A proline sits in a surface loop of the STAS/SEC14 domain-containing protein from Alphaproteobacteria, and three side chains of the starting nanobody rest against it. Nearby lie the end of a helix and a second proline-bearing loop. All structures and effects on binding described here are computed, not measured.

Target sequence: MPGLSMSLLASQDGRIAHVRLFGDNGFEASAINAETISDYVASRRFGALIIDWSECSMLQTAPQFDAVAARFAARLSPTTRFIVLHRPDQFGHALFLTRALHRAGFPARAFQSEAECLLWLASQDTSPQQTG

Starting nanobody: QLQLVESGGGLVQPGGSLRLSCEASGFTVSDYSMGWYRQAPGKQRELVAYINILGTLWYADSVKGRFTISRDNAKNTVYLQMNSLRPEDTAIYYCAKRDFSEDSWSKIYWGKGTPVTVSS

A model of the two together, with the target as the first chain:
Amino acid sequence: MPGLSMSLLASQDGRIAHVRLFGDNGFEASAINAETISDYVASRRFGALIIDWSECSMLQTAPQFDAVAARFAARLSPTTRFIVLHRPDQFGHALFLTRALHRAGFPARAFQSEAECLLWLASQDTSPQQTG
Amino acid sequence: QLQLVESGGGLVQPGGSLRLSCEASGFTVSDYSMGWYRQAPGKQRELVAYINILGTLWYADSVKGRFTISRDNAKNTVYLQMNSLRPEDTAIYYCAKRDFSEDSWSKIYWGKGTPVTVSS
């Protein structure tokens, strides 16, 4: 099976990638899609990436998320900031991915509302954090 | 309590080599993503090399093939081997520990820095 269908979108200012996934998001599909998403992010030099699960079903197990995060780490700058946008019933999967992304060296956060996600992003500097 | 102490910087001619060390105390380096940043005069601090918890390495394009990050868990130390140095590598080099939070992108804990000057 090929990877999931996805929409490769961007914020209006072009600084944030917004990737929406469709269908059944299992390990094999997400591993394949991680390469496509990484190419999109790197070629356009996005500093932040929203992975949007609002239109997909989650089939991965917790350990499988570390393998997905490793695929991202092989291709993306560790300054790339991840946001997982998910439905309430996907909270456990969002936690697993967020933790896997942290172990892989990425900043990562999850939201259940696109509106809250966009408000939070507008309040943040999308450049790498430079001060302690 | 938590400390990052960089050493090994100095003055070197173009084409030369330096090895930077970052000795950590108050935490175990293998439990965190660790990186080397640099800041040239008048420039923003930039990430040049990092190693994540899983052992995956990343390098900025400007240093690929010339710089190598590594860690020695027994000494709780992270290294940056810098070869084929160029004048544009002149900067203060900072060791960094990255600590992630759901409430923010990440927190970066910095050492005091070690200056590197590459000039004739």
């Amino acid at each position: 099976m090929p990877g999931l269908s996805m929409s490769l979108l961007a914020s209006q200012d072009g600084r944030i990638a917004h990737v929406r996934l469709f269908g059944d998001n299992g390990f094999e599909a997400s591993a394949i899609n991680a390469e496509t998403i990484s190419d999109y992010v790197a070629s356009r030099r996005f500093g932040a990436l929203i992975i949007d699960w609002s239109e997909c079903s989650m089939l991965q197990t917790a350990p499988q998320f570390d393998a997905v995060a490793a695929r991202f780490a092989a291709r993306l700058s560790p300054t790339t900031r991840f946001i997982v946008l998910h439905r309430p019933d996907q909270f456990g999967h969002a936690l697993f991915l967020t933790r896997a992304l942290h172990r892989a060296g990425f900043p990562a956060r999850a939201f259940q509302s696109e509106a809250e996600c966009l408000l939070w992003l507008a309040s943040q500097d999308t450049s790498p954090q430079q001060t302690g | 309590q938590l400390q990052l102490v960089e050493s090994g910087g100095g003055l070197v001619q173009p084409g030369g080599s330096l090895r930077l060390s970052c000795e950590a105390s108050g935490f175990t380096v293998s439990d965190y993503s660790m990186g080397w940043y640099r800041q040239a005069p008048g420039k923003q601090r930039e990430l040049v090399a990092y190693i994540n918890i899983l052992g995956t390495l990343w390098y900025a394009d400007s240093v690929k093939g010339r710089f190598t990050i590594s860690r020695d868990n027994a000494k709780n130390t992270v290294y940056l081997q810098m070869n084929s140095l160029r004048p544009e590598d002149t900067a203060i080099y900072y060791c960094a520990k990255r600590d992630f939070s759901e409430d923010s992108w990440s927190k970066i804990y910095w050492g005091k820095g070690t200056p590197v000057t590459v000039s004739s």

Residues are numbered sequentially along each chain, not by an antibody scheme. The first proline is target P78, contacted by binder L47, Y50 and W58. The binder's CDR2 loop also meets the helix end at target R103 and A104, while CDR3 covers the second proline, P107. Each trial mutates the best design so far, called the parent.

## Trial 1: I53W

Binder I53, in CDR2, lies against target R103, and their backbones share a hydrogen bond. As long as I53W is included, the binder is predicted to underperform the parent by a wide margin. No reliable bound arrangement emerges. The large indole may be hard to accommodate where two backbones approach so closely.

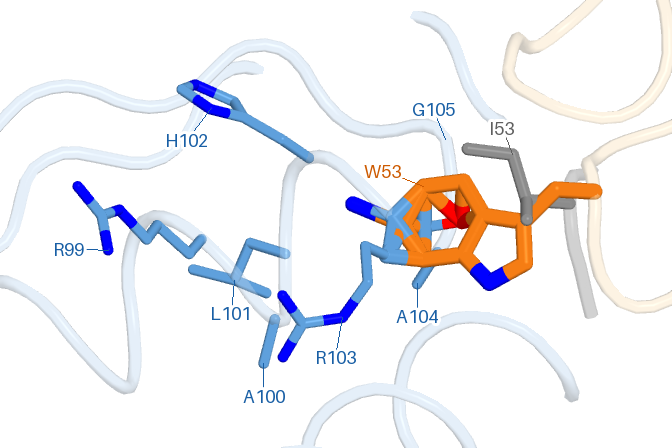
I53W beside target H102, R103 and A104, with the old side chain gray, the new one orange and target residues blue. Each close-up shows one of several predicted models, with close polar atoms joined by dashes; some don't hold up in repeat predictions, and the text doesn't count them.

## Trial 2: W58H and F100W

Binder W58, in CDR2, covers target S77 and P78, while F100, in CDR3, contacts target H102, G105, F106 and P107. Predicted binding by the W58H/F100W variant trails far behind that of the parent. Its placement on the target is uncertain. Histidine offers less nonpolar surface and tryptophan needs more room, so either mutation could be responsible.

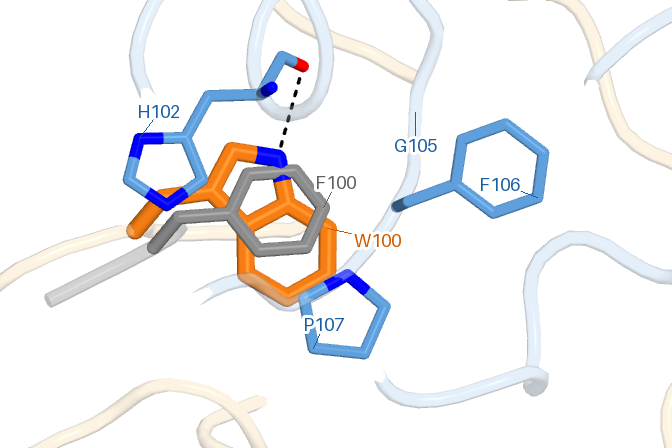
F100W with target H102, G105, F106 and P107.

## Trial 3: D103Y

Binder D103, in CDR3, only grazes target R109. If D103Y is made, binding is expected to be much poorer. The variant cannot be positioned with confidence. So light a contact hardly explains the loss, although the aspartate may attract the arginine or help shape CDR3.

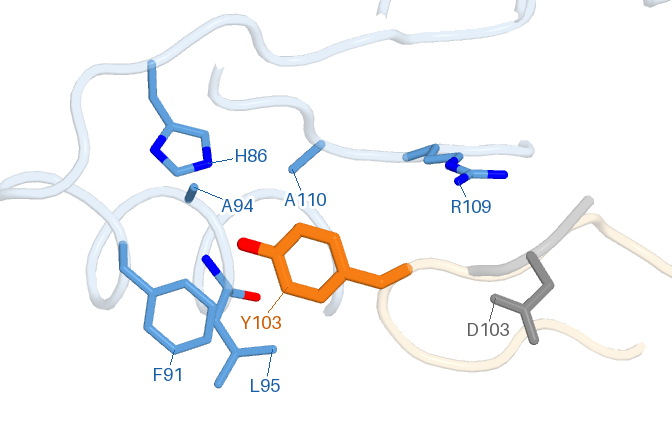
D103Y, laid onto the parent's pose, near target F91, L95 and R109.

## Trial 4: R98K

Binder R98, in CDR3, brushes target P78 and P107. In the model, R98K seems unfavorable to binding, and the bound geometry becomes uncertain. Because lysine keeps the positive charge, the reach or hydrogen-bonding pattern of arginine probably matters.

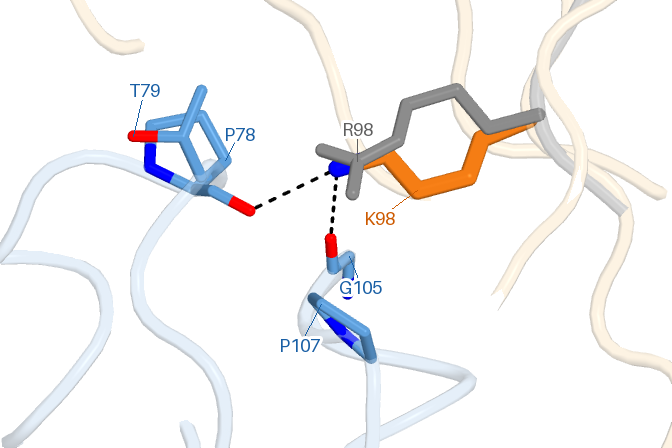
R98K with target P78, G105 and P107.

## Trial 5: T56F

Binder T56, in CDR2, rests on A73 in a target helix. With T56F included, the binder is predicted to underperform the parent. There is no dependable structure to inspect, but a phenyl ring may be too bulky for the space beside this helix. The starting design remains the parent.

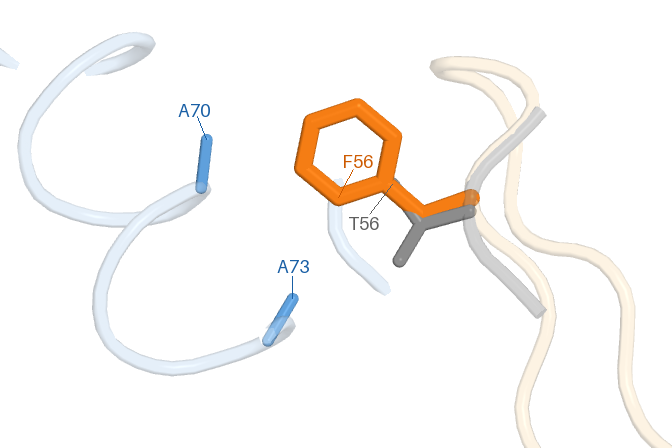
T56F beside target A70 and A73.

## Trial 6: Y50S

Binder Y50, in CDR2, lies against target P78 and G105. Computed binding by the Y50S variant far surpasses that of the parent, and the mutation is carried forward.

The serine scarcely reaches target P78, but binder R98 now settles against that proline, while binder T56 leaves target A73. The tyrosine ring may have obstructed a better fit by its neighbors. A residue can make contacts and still be a liability.

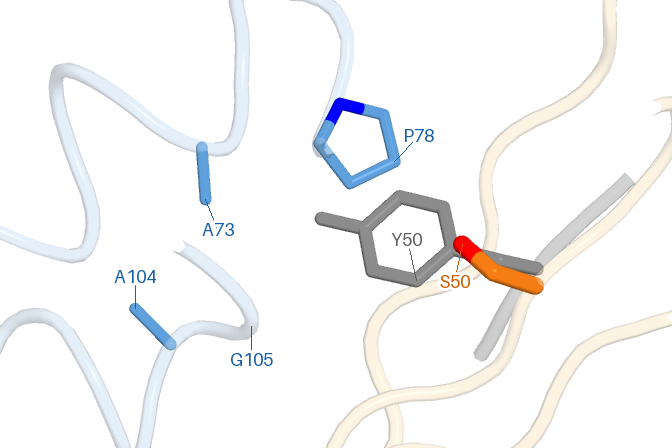
Y50S with target P78, A104 and G105.

## Trial 7: R98N

In this parent, binder R98 both contacts target P78 and hydrogen-bonds to the backbone of P78 and G105. If R98N is made, binding is expected to be poorer. The asparagine makes no lasting target contact, and a new hydrogen bond from the backbone of binder E102 to target R109 does not compensate. Together with the lysine result, this suggests that bridging the two target loops takes both length and a guanidinium group.

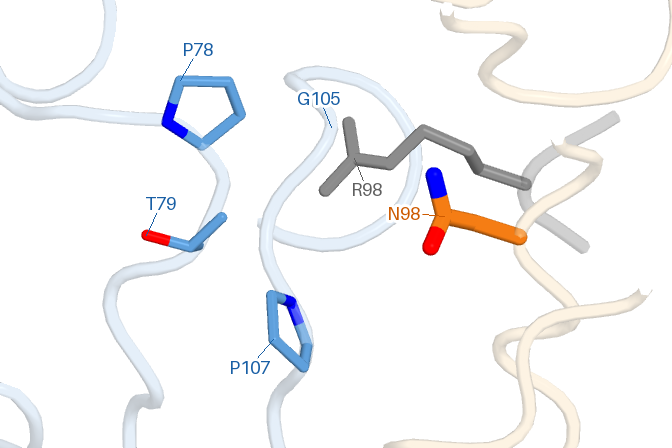
R98N with target P78, T79, G105 and P107.

## Trial 8: I53A and W58Y

Binder I53 contacts target R103, and binder W58 covers target S77 and P78. Placed together in the parent, I53A and W58Y appear unfavorable to predicted binding.

Both smaller residues keep their partners, and the backbone hydrogen bond survives. Binder L54 and T56 gain contacts with target A104 and A73, respectively, while binder L47 loses target T79. Less buried surface is a plausible cause, but the two mutations cannot be judged separately.

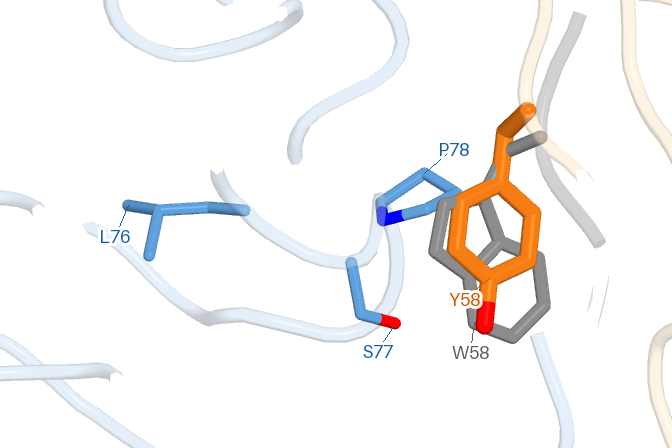
W58Y beside target L76, S77 and P78.

## Trial 9: S106E

Binder S106, in CDR3, has no persistent contact with the target. As long as S106E is included, the binder is predicted to outbind the parent, so this variant takes its place.

The glutamate only skims target P107. The backbone of binder E102 gains a hydrogen bond to target R109, and binder W105 loses contact with target L121. Added negative charge may suit a surface bearing R81 and R109, though the new glutamate forms no salt bridge.

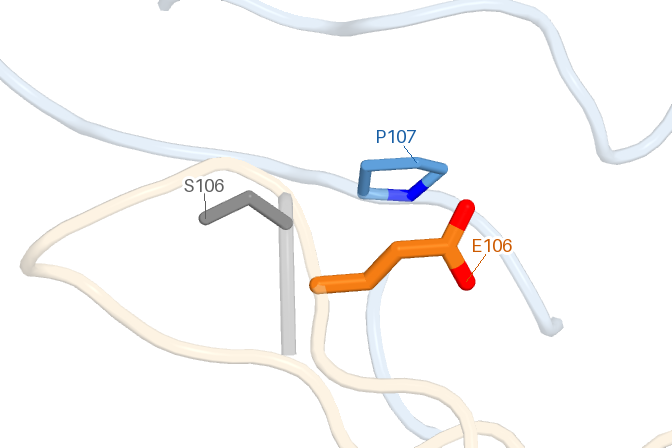
S106E near target P107.

## Trial 10: W105Y

Binder W105, in CDR3, spreads across target R81, F82, I83, P107, R109 and W120. Modelled binding by the W105Y variant trails that of the parent. Tyrosine retains target R81, P107 and W120 but loses the strand residues F82, I83 and R109. A single ring apparently cannot cover what the indole does.

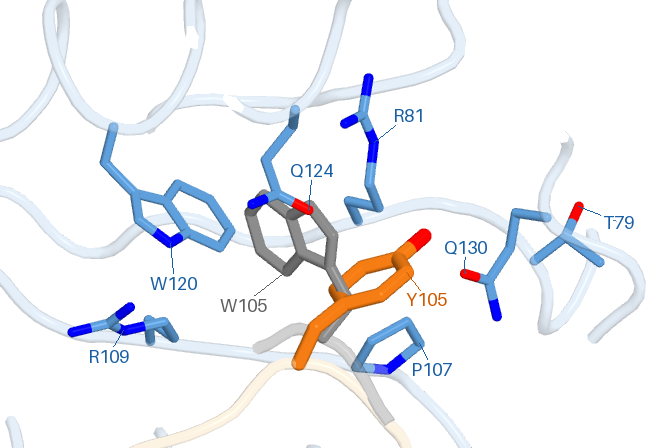
W105Y among target R81, P107, R109 and W120.

## Trial 11: W58E and F100M

Binder W58 sits on target S77 and P78, and binder F100 on target H102 and the loop from G105 to P107. If W58E and F100M are made, binding is expected to be far poorer. No trustworthy complex results. A charge against a proline and a flexible chain in place of a flat ring could each be costly, but their shares are unknown.

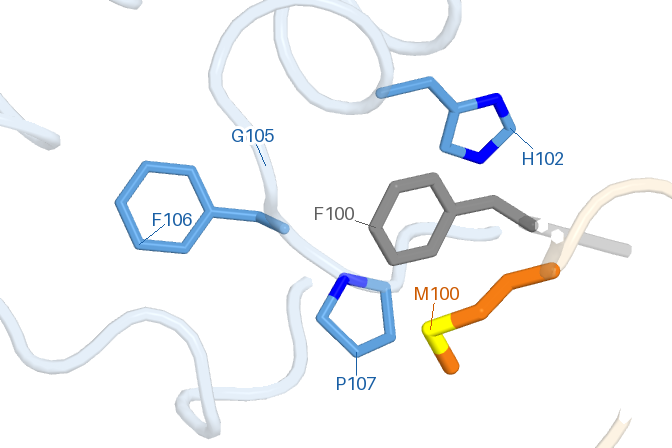
F100M, laid onto the parent's pose, with target H102, G105, F106 and P107.

## Trial 12: W105K

Binder W105 spans the target patch that includes I83, P107 and W120, flanked by R81 and R109. In the prediction, W105K seems strongly unfavorable to binding.

Lysine makes only glancing contact with target W120, S123 and D125, while binder W110 picks up target P128. As with tyrosine, lost ring surface is the likely cause, here perhaps compounded by repulsion from the target's arginines.

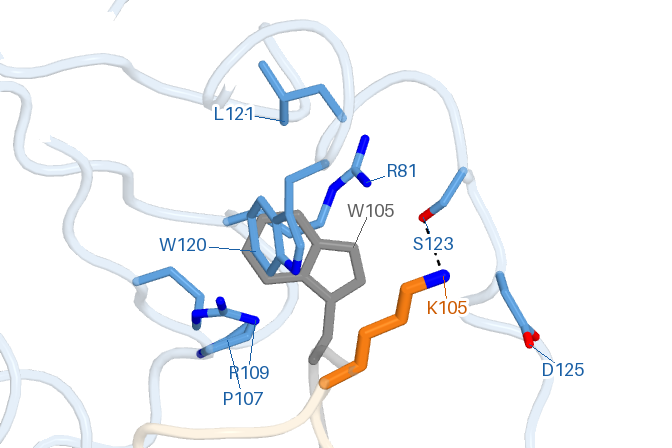
W105K with target R81, R109, W120, S123 and D125.

## Trial 13: S50N

Binder S50 is just within reach of target P78. With S50N included, the binder is predicted to track the parent closely. Asparagine meets the proline more fully without evident benefit, so serine stays.

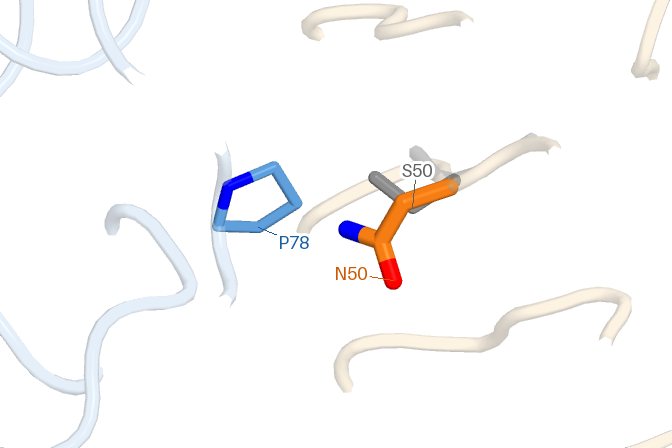
S50N beside target P78.

## Trial 14: N52A and Y109L

Binder N52, in CDR2, rests on target A104 and hydrogen-bonds to its backbone, whereas binder Y109, in CDR3, has no stable target contact. Predicted binding by the N52A/Y109L variant surpasses that of the parent, and both mutations are kept.

Binder A52 still contacts target A104, without the hydrogen bond, and L109 remains uninvolved. Binder R98 loses its packing against target P78 but keeps its hydrogen bonds. These contacts do not explain the gain, and neither mutation can be credited alone.

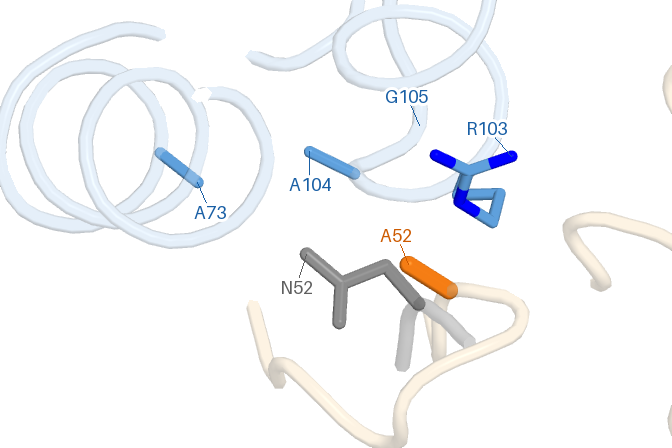
N52A with target R103, A104 and G105.

## Trial 15: S50T

Binder S50 still touches target P78 only lightly. If S50T is made, binding is expected to be comparable. Threonine and binder R98 both gain packing against the proline, but the parent is retained. Serine, asparagine and threonine behave alike, which suggests that the earlier benefit came from removing tyrosine's bulk.

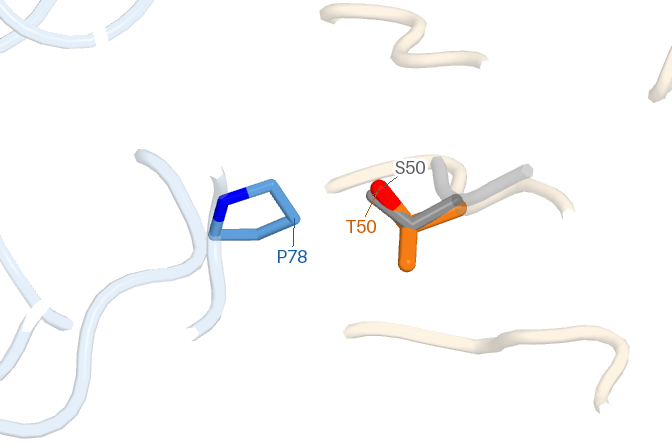
S50T beside target P78.

## The resulting design

The best design is that of trial 14, carrying Y50S, N52A, S106E and Y109L. It is predicted to bind far better than the starting nanobody, and its interface is modelled with confidence.

Final sequence: QLQLVESGGGLVQPGGSLRLSCEASGFTVSDYSMGWYRQAPGKQRELVASIAILGTLWYADSVKGRFTISRDNAKNTVYLQMNSLRPEDTAIYYCAKRDFSEDSWEKILWGKGTPVTVSS

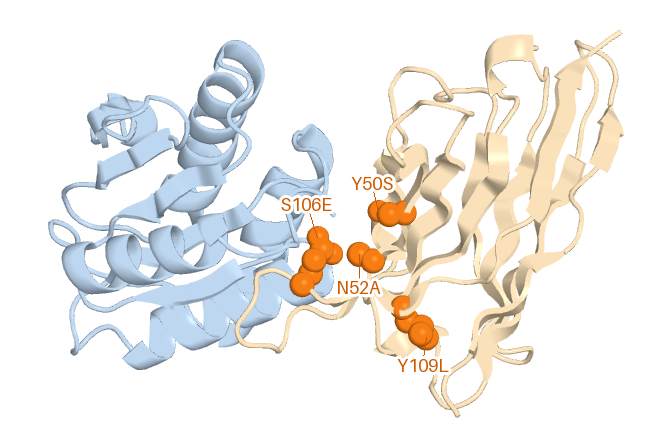
The whole final complex, with the target pale blue, the binder pale orange and side chains that differ from the start as orange spheres.

## What the target asks of a binder

The predictions favor tryptophan at binder position 105, covering the patch around target I83, P107 and W120, and arginine at 98, bridging the backbone of target P78 and G105. They also favor keeping binder W58 on target P78, F100 against the target's G105 to P107 loop, and I53 at the backbone hydrogen bond with target R103. The evidence for W58 and F100 comes only from paired mutations.

Around these anchors, the predictions prefer a small polar residue at binder position 50, glutamate at 106, and alanine at 52 together with leucine at 109. They disfavor large aromatic rings at binder positions 50, 53, 56 and 103, and lysine at either 98 or 105.